# A Tryptophan Ringed by Charge: Nanobody Recognition of a KHA Domain Surface

The target was a KHA domain-containing protein from asterids, and the binder was a nanobody. The site poses a mixed chemical problem. Trp19 offers a broad aromatic surface, and Phe55, Leu56, Leu58 and Ile80 add greasy patches. Around them lie acidic residues (Asp20, Asp53, Asp61, Glu82) and basic ones (Lys22, Lys64). A binder must bury the nonpolar parts without placing the wrong charge beside the polar ones.

Target sequence: MMAEKAYKRKCTVYPFHPWDRKDNTKHGVVLWVPHSIEALVESAVEHLKVSMDSFLFLTEDAAKILDVNMICDNQKLYLITESQ

Starting nanobody sequence: QVQLQESGGGLVQAGGSLRLSCAASGRTSGIFTTGWFRKAPGKEREFVAAINRSGDETYYADSVKGRFAFSRDNAKNTVYLQMNSLKPEDTAVYYCVALMRYRSDSGRRELDLYWGQGTQVTVSS

The predicted pose of the binder on its target:
Amino acid sequence: MMAEKAYKRKCTVYPFHPWDRKDNTKHGVVLWVPHSIEALVESAVEHLKVSMDSFLFLTEDAAKILDVNMICDNQKLYLITESQ
Amino acid sequence: QVQLQESGGGLVQAGGSLRLSCAASGRTSGIFTTGWFRKAPGKEREFVAAINRSGDETYYADSVKGRFAFSRDNAKNTVYLQMNSLKPEDTAVYYCVALMRYRSDSGRRELDLYWGQGTQVTVSS
């Protein structure tokens, strides 16, 4: 319980490229930023109902996010998976 | 192991046109999306356009819709960005970007994103 309070930042994760807006601008999920990128992926997969084999998180300007410490509060993230 | 080479930039008067090219070499079969971003001095890098592998879906930033047209020549592993009705605010370094799937040496499926070196577009008034 107390350990979860250490990451009081949230982000919105979208299951598509930052430039692919045709169908999915409303389909992001708001998630608490956990202590690892792996935990973020697991949470995103569960809530977005996507399958995961490999992944890449991008910012809106297509920068790679490899570490949760790089995620700002209220940041939009775009989850790229193999199934796309 | 993918290299992207942009070309076609230059100096042009407002209202003019340029065509940018981005030629891909190396392990190009894994590329599933190619796009363009641009970076102007004092501004954040911004999305310009993207095209999927088949070429049947193209995406444009609102600031370029109706003026820029994206196309693909799969035989040459090259994408093109036709830029018409250019404005001084289009002045920037234009970067080609590709998203690709590949298998690592361990056989694991991987995703990555590759950037070109950039080509300068300058639009004078």

Residues are numbered sequentially along each chain, not by an antibody scheme. In the starting model, binder Phe37, Phe47, Ala50, Tyr59 and Leu99 covered target Trp19. Phe32 in CDR1 met Ile80. In CDR3, Arg109 paired with Asp53 and Glu82, Asp112 with Lys64, Leu111 lay against Ser54, Phe55, Ile80 and Thr81, and Leu113 met Leu58. The structures and outcomes described here are all computed predictions; no experiment has tested them.

Each mutant was compared with the reference, the best design so far, which was at first the starting nanobody.

## F32G + D112Y

For F32G + D112Y, the model expected binding to fall. In the reference, Phe32 of CDR1 packed against target Ile80, while Asp112 of CDR3 formed a salt bridge with target Lys64. The mutant gave no reliable bound arrangement, so its new contacts are unknown. Tyr112 carries no negative charge to offer Lys64, which may have contributed, but the two mutations cannot be separated. The reference was unchanged.

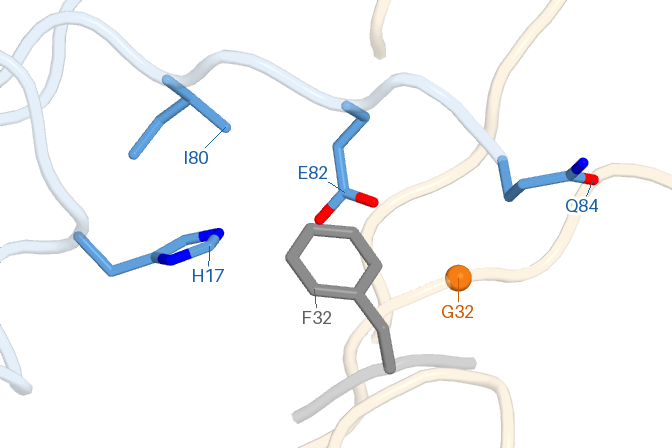
Close-up of F32G, with the old side chain gray, the new residue orange and target residues His17, Ile80, Glu82 and Gln84 blue. Throughout, dashed lines are the polar contacts of just the one model drawn; the text goes by what most predictions agree on, which may be fewer bonds.

## E110K + L111V

Variant E110K + L111V behaved as a predicted equal of the reference. Both positions lie in CDR3. Residue 110 only grazed target Ser54, whether as Glu or Lys. Leu111 had covered Ser54, Phe55, Ile80 and Thr81; the smaller Val111 touched Leu56 instead. Leu99 gained contact with Ile80, and Arg101 with Glu82, which perhaps offset the lost packing. The reference stayed in place.

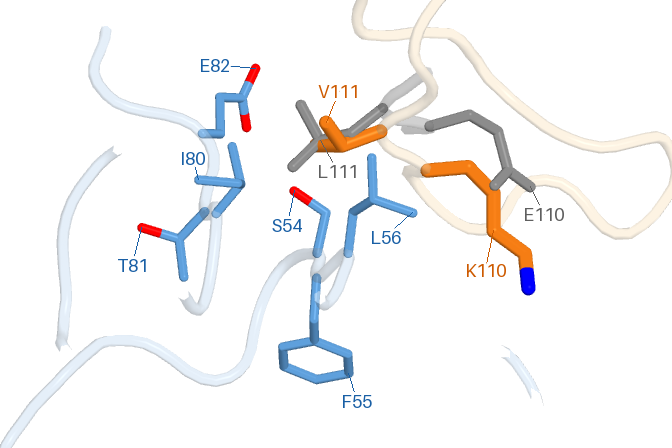
Close-up of L111V and E110K beside target residues Ser54, Phe55, Leu56, Ile80, Thr81 and Glu82.

## R109Y + D112L

Given R109Y + D112L, the mutant was expected to fall short of the reference in binding the target. Arg109 had formed salt bridges with target Asp53 and Glu82, and Asp112 had paired with Lys64. Neither replacement is charged, so both sets of ionic partners probably went unanswered. The model found no dependable pose in which to examine Tyr109 or Leu112. The reference was retained.

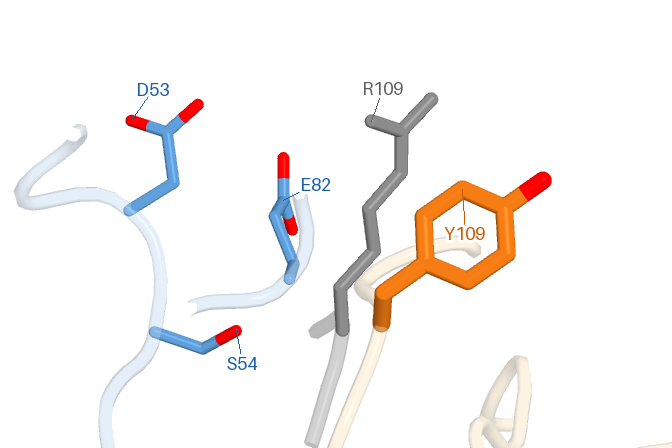
Close-up of R109Y beside target residues Asp53, Ser54 and Glu82.

## Y59E + L111D

Against the reference, Y59E + L111D likely lost on binding. Tyr59, in CDR2, had packed on target Trp19 and Asp20; Glu59 made only glancing contact with Trp19, Arg21 and Lys22. In CDR3, Asp111 formed a hydrogen bond to Ser54 and touched Leu56, but gave up Leu111's contacts with Phe55, Ile80 and Thr81. Arg101 gained a hydrogen bond to the backbone of Thr81. The likely cost was nonpolar surface exchanged for acidic groups, though the pair hides each share. The reference did not change.

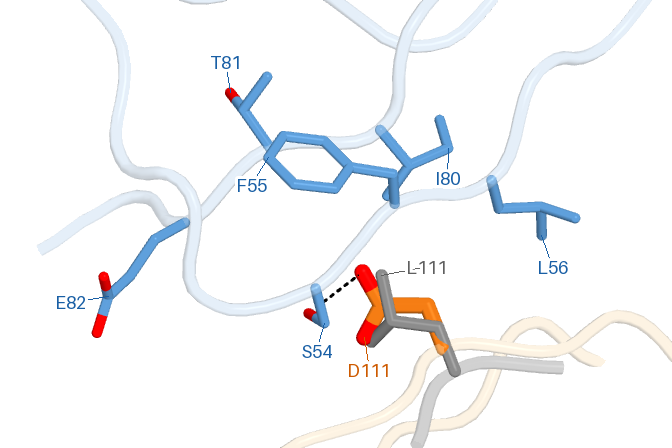
Close-up of L111D beside target residues Ser54, Phe55, Leu56, Ile80, Thr81 and Glu82.

## R109Y + D112R

The R109Y + D112R form of the binder was predicted to grip the target far less tightly. It shared R109Y with an earlier mutant and differed from it only at position 112, where Arg replaced Leu. That earlier mutant showed a plain predicted loss; this one showed a large loss. Arg112 would put a positive charge where Asp112 had met the positive Lys64, so repulsion is a reasonable inference. No trustworthy pose was available to confirm it, and the reference stood.

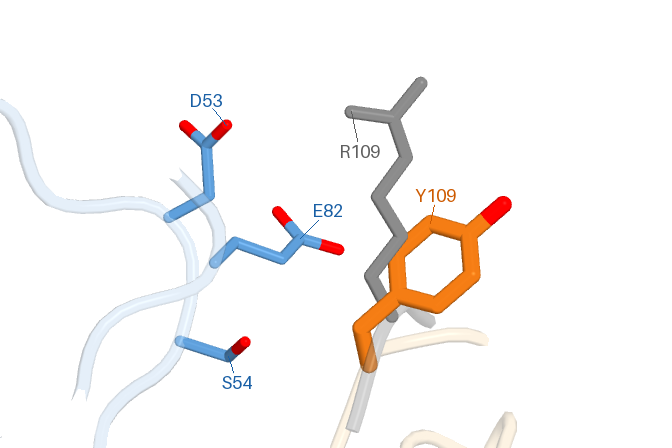
Close-up of R109Y, laid onto the earlier design's pose, beside target residues Asp53, Ser54 and Glu82.

## L111I + L113V

For L111I + L113V, the model expected binding to hold. Ile111 kept Leu111's contacts with target Ser54, Phe55, Ile80 and Thr81, and added Leu56. Val113, also in CDR3, exchanged Leu113's contact with Leu58 for contacts with Leu56 and Lys64. All the side chains involved are aliphatic, which probably explains why so little changed. The reference remained as before.

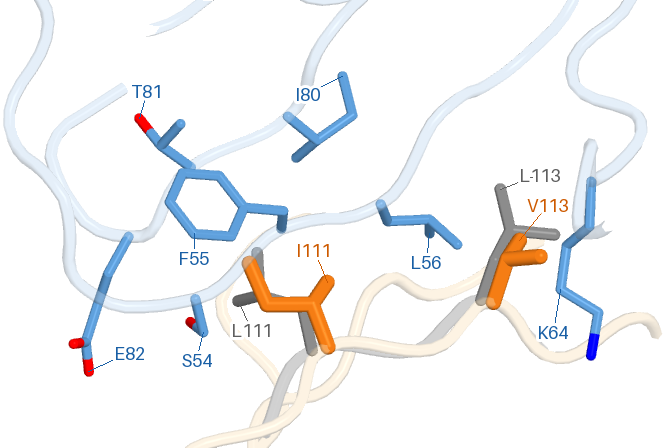
Close-up of L111I and L113V beside target residues Ser54, Phe55, Leu56, Lys64, Ile80, Thr81 and Glu82.

## Y59N + L99H

Variant Y59N + L99H behaved as a severely compromised binder in the prediction. Tyr59 of CDR2 and Leu99 of CDR3 both packed on target Trp19, so the pair altered two neighbors of the same aromatic residue. Asn59 has no ring to set against Trp19, a plausible source of the loss, but His99 changed at the same time. The bound arrangement was too uncertain to show replacement contacts. The reference was kept.

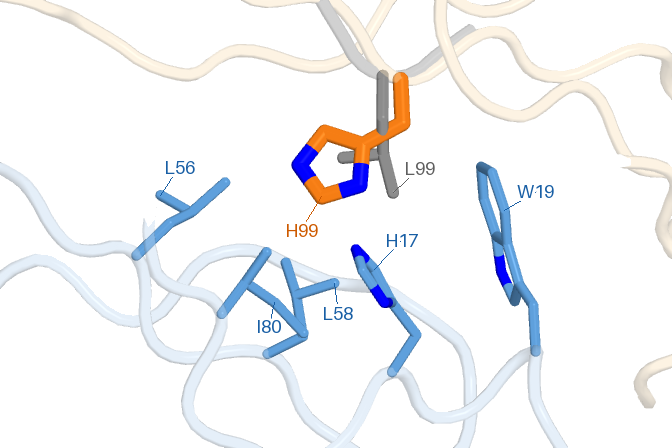
Close-up of L99H beside target residues His17, Trp19, Leu56, Leu58 and Ile80.

## R101Q + L111K

Given R101Q + L111K, the mutant was expected to surpass the reference in binding the target. Arg101 had made hydrogen bonds to the backbone of target Glu82 and Gln84; Gln101 instead bonded to and packed on Ser83. Lys111 kept contact with Ile80 and added Leu56, while giving up Ser54, Phe55 and Thr81. Phe32 also reached Ser83. Lysine combines a long nonpolar chain with a positive charge, which may suit this greasy patch near acidic Glu82. The share owed to each mutation is unresolved. This mutant became the reference.

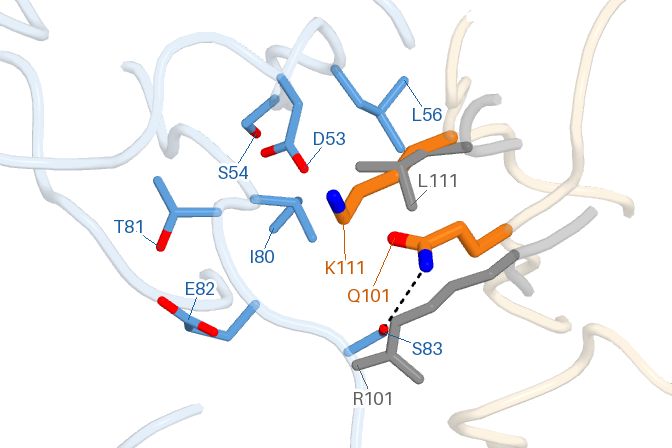
Close-up of L111K and R101Q beside target residues Asp53, Ser54, Leu56, Ile80, Thr81, Glu82 and Ser83.

## R109E + D112T

Against the reference, R109E + D112T likely lost on binding, and by a large margin. In CDR3, Arg109 now formed its salt bridge with target Asp53, while Asp112 still paired with Lys64. Glu109 would set a negative charge near the negative Asp53, and Thr112 would leave Lys64 without its ionic partner. Charge mismatch is therefore a sensible inference, although the model settled on no firm pose. The reference still carried Gln101 and Lys111.

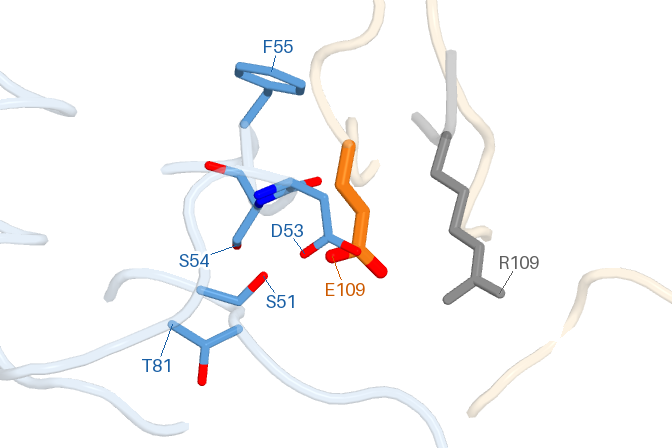
Close-up of R109E, laid onto the earlier design's pose, beside target residues Ser51, Asp53, Ser54, Phe55 and Thr81.

## R109Q + L113I

The R109Q + L113I form of the binder was predicted to grip the target more tightly. Gln109 gave up Arg109's salt bridge with target Asp53 but still packed on that residue. Ile113 preserved Leu113's contact with Leu58, as might be expected from side chains of similar size and polarity. Phe32 added a contact with Gln84. These shifts do not clearly explain the gain, nor do they assign it to either mutation. Both were carried forward in the new reference.

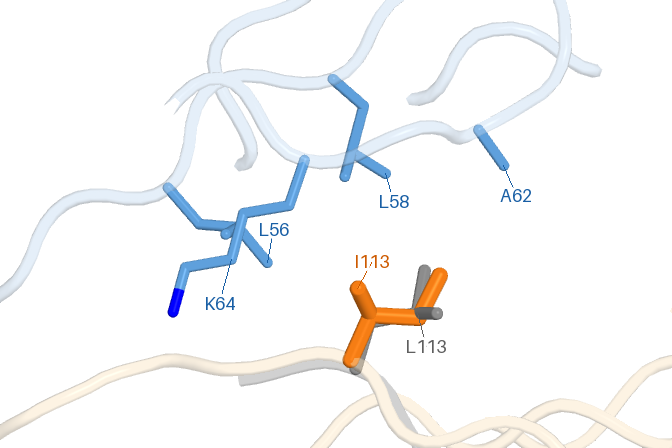
Close-up of L113I beside target residues Leu56, Leu58, Ala62 and Lys64.

## L99M + I113Y

For L99M + I113Y, the model expected binding to fall sharply. Leu99 had packed on target Trp19 and Ile113 on Leu58, both from CDR3. Met99 is still nonpolar, so loss of greasy character does not account for the result at that position. Tyr113 is much larger than Ile113 and may have been hard to accommodate. With no settled pose, that remains conjecture. The reference was unaltered.

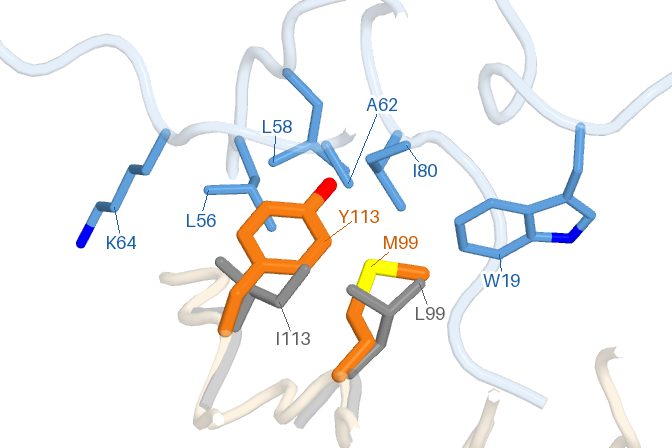
Close-up of L99M and I113Y, laid onto the earlier design's pose, beside target residues Trp19, Leu56, Leu58, Ala62, Lys64 and Ile80.

## F32L + I113T

Variant F32L + I113T behaved as a badly compromised binder in the prediction. Phe32 had packed across target Ile80, Glu82, Ser83 and Gln84, and Ile113 had met Leu58. Leu32 lacks the aromatic ring, while Thr113 places a hydroxyl group near a nonpolar partner. Either change could have hurt, but the modelled pose was too unsure to tell them apart. The reference carried on unchanged.

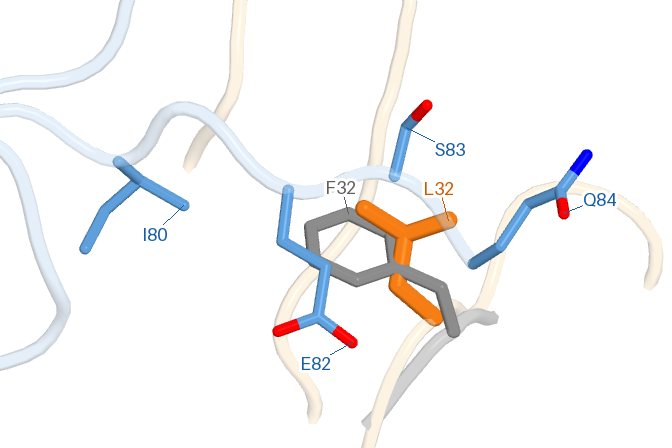
Close-up of F32L, laid onto the earlier design's pose, beside target residues Ile80, Glu82, Ser83 and Gln84.

## Y59M + I113W

Given Y59M + I113W, the mutant was expected to fall far short of the reference in binding the target. Tyr59 had packed on target Trp19, and Ile113 on Leu58. Met59 is nonpolar but not aromatic, and Trp113 is far bulkier than Ile113. Loss of the ring at 59 and excess size at 113 are both plausible causes. No convincing pose emerged to decide between them, and the reference was kept.

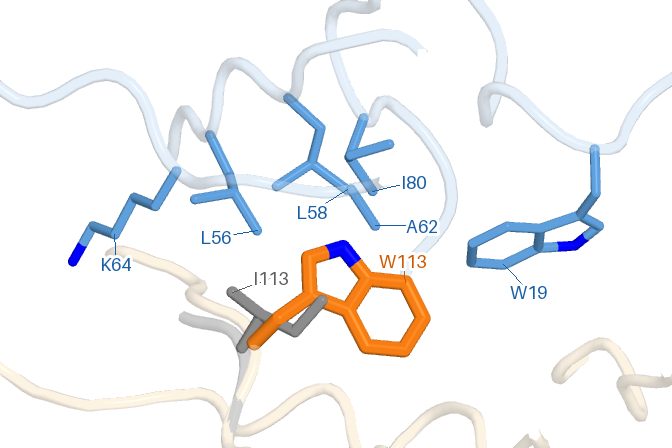
Close-up of I113W, laid onto the earlier design's pose, beside target residues Trp19, Leu56, Leu58, Ala62, Lys64 and Ile80.

## D56S + E57K

Against the reference, D56S + E57K likely won on binding. Both residues lie in CDR2. Asp56 had no steady contact with the target, and neither did Ser56. Glu57 had sat near target Glu82, a pairing of like charges; Lys57 made no steady contact of its own. Removing that repulsion is the likeliest benefit. Elsewhere, Lys111 gained a hydrogen bond to the backbone of Ile80 but lost its bond to Ser54 and its packing on Ser83. The reference now included both mutations.

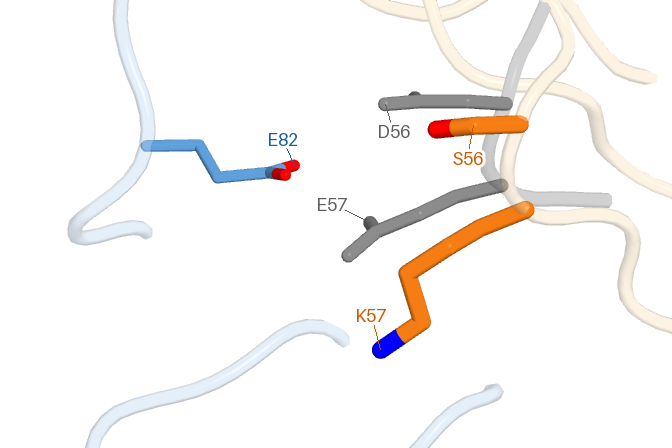
Close-up of E57K and D56S beside target residue Glu82.

## Y59K + Q101L

The Y59K + Q101L form of the binder was predicted to grip the target less tightly. Lys59 still packed on target Trp19, hydrogen-bonded to its backbone, and formed salt bridges with Asp20 and Asp23. Leu101, however, only skimmed Ser54 and Ser83, where Gln101 had bonded to the first and packed on the second. Gln109 also lost Asp53. The new ionic contacts evidently did not compensate in the model, perhaps because Tyr59's ring was gone. The reference was unchanged.

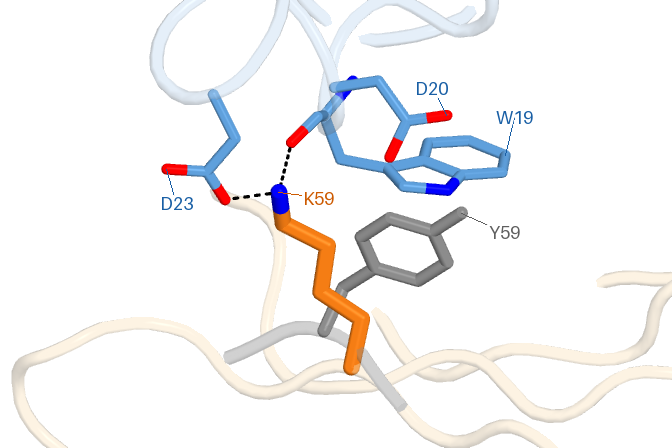
Close-up of Y59K beside target residues Trp19, Asp20 and Asp23.

## Q101F + I113F

For Q101F + I113F, the model expected binding to fall by a large margin. Gln101 had formed a hydrogen bond to target Ser54 and packed on Ser83, while Ile113 had covered Leu58. Phe101 cannot make a side-chain hydrogen bond to Ser54, and Phe113 is bulkier than Ile113. Either may have contributed, but no solid pose was obtained. The reference held its place.

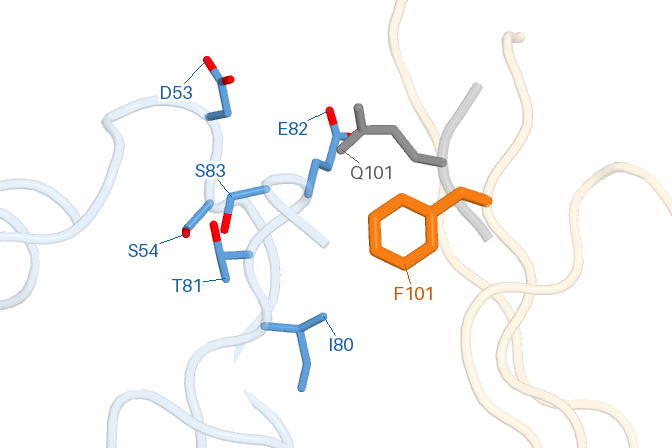
Close-up of Q101F beside target residues Asp53, Ser54, Ile80, Thr81, Glu82 and Ser83.

## A50P + K111L

Variant A50P + K111L behaved as a strongly compromised binder in the prediction. Ala50 of CDR2 had touched target Trp19; Pro50 made no steady contact. Leu111 recovered packing on Phe55 and Thr81 but lost Lys111's hydrogen bonds to the backbone of Ile80 and Glu82. The salt bridges from binder Arg45 to Asp61 and from binder Asp62 to Lys22 also disappeared. Lost polar and ionic contacts probably outweighed the added greasy packing, but the pair leaves the main culprit open. The reference was retained.

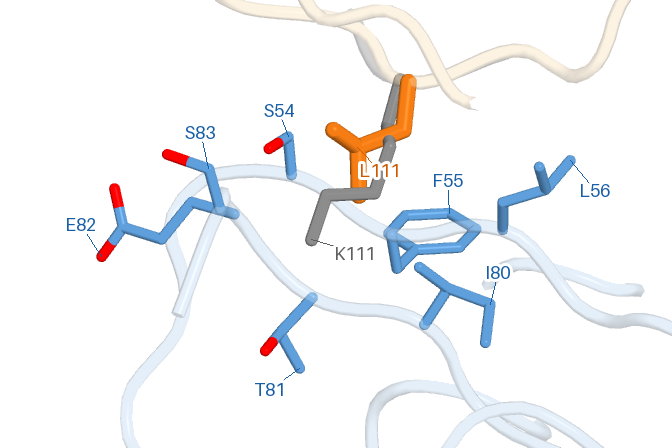
Close-up of K111L beside target residues Ser54, Phe55, Leu56, Ile80, Thr81, Glu82 and Ser83.

## F32W + Q101G

Given F32W + Q101G, the mutant was expected to fall short of the reference in binding the target. Trp32 kept contact with target Ile80, Glu82 and Ser83 but lost Gln84. Gly101 has no side chain with which to replace Gln101's contacts with Ser54 and Ser83, a likely part of the cost. Lys111 regained a bond to Ser54 but lost those to the backbone of Ile80 and Glu82, and Asp112 no longer packed on Lys64. The reference remained unchanged.

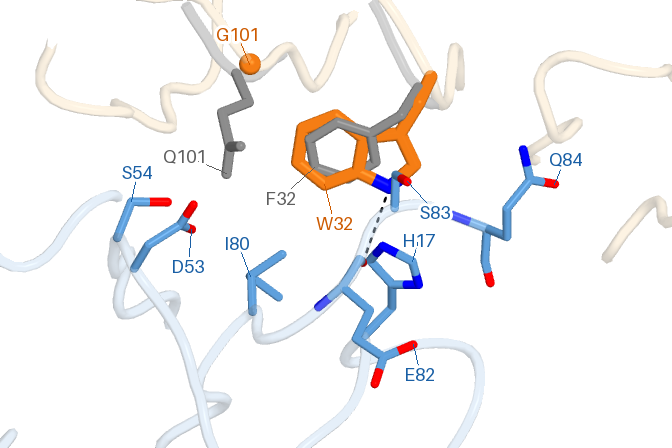
Close-up of F32W and Q101G beside target residues His17, Asp53, Ser54, Ile80, Glu82, Ser83 and Gln84.

## The final design

The best design overall was therefore the starting nanobody with R101Q + L111K + R109Q + L113I + D56S + E57K. It was predicted to bind far better than the starting nanobody, with a confidently modelled interface.

Final nanobody sequence: QVQLQESGGGLVQAGGSLRLSCAASGRTSGIFTTGWFRKAPGKEREFVAAINRSGSKTYYADSVKGRFAFSRDNAKNTVYLQMNSLKPEDTAVYYCVALMQYRSDSGRQEKDIYWGQGTQVTVSS

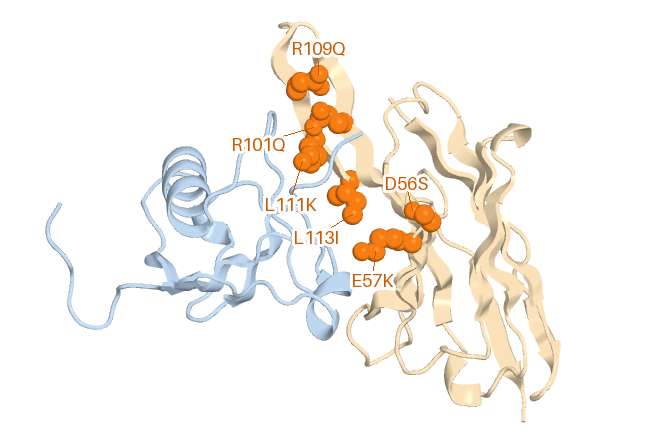
The whole final complex, with the target pale blue, the binder pale orange and the side chains that differ from the start shown as orange spheres.

## What this target wants from a binder

The predictions favor a nonpolar cradle around target Trp19, built from Phe37, Phe47, Ala50, Tyr59 and Leu99. Tyr59 appears to need its aromatic ring: Glu, Asn, Met and Lys all appeared in weaker mutants, even when Lys gained salt bridges. Leu99 is best left alone, since His and Met both accompanied large losses. Pro at 50 is also best avoided. Each of these mutations had a partner, so the individual costs remain uncertain.

Near Leu58, position 113 favors a compact aliphatic side chain. Leu, Val and Ile all appeared in designs that held or improved, whereas Thr, Tyr, Trp and Phe came with large predicted losses. At position 32, Phe is the safest choice beside Ile80 and the residues that follow it; Gly, Leu and Trp all occurred in poorer mutants.

Charge needs equal care. Asp112 should stay opposite Lys64, and a positive residue there looks especially unfavorable. Position 111 tolerates aliphatic residues, but Lys featured in an improved design, while Asp came with a loss. Gln suits 101 in the improved background, where Leu, Phe and Gly fared worse in combination. At 109, Gln proved compatible with improvement, so a salt bridge to Asp53 seems dispensable, but Glu risks repulsion. Finally, the predictions favor keeping acidic side chains such as Glu57 away from Glu82, and preserving the framework pairings of Arg45 with Asp61 and Asp62 with Lys22.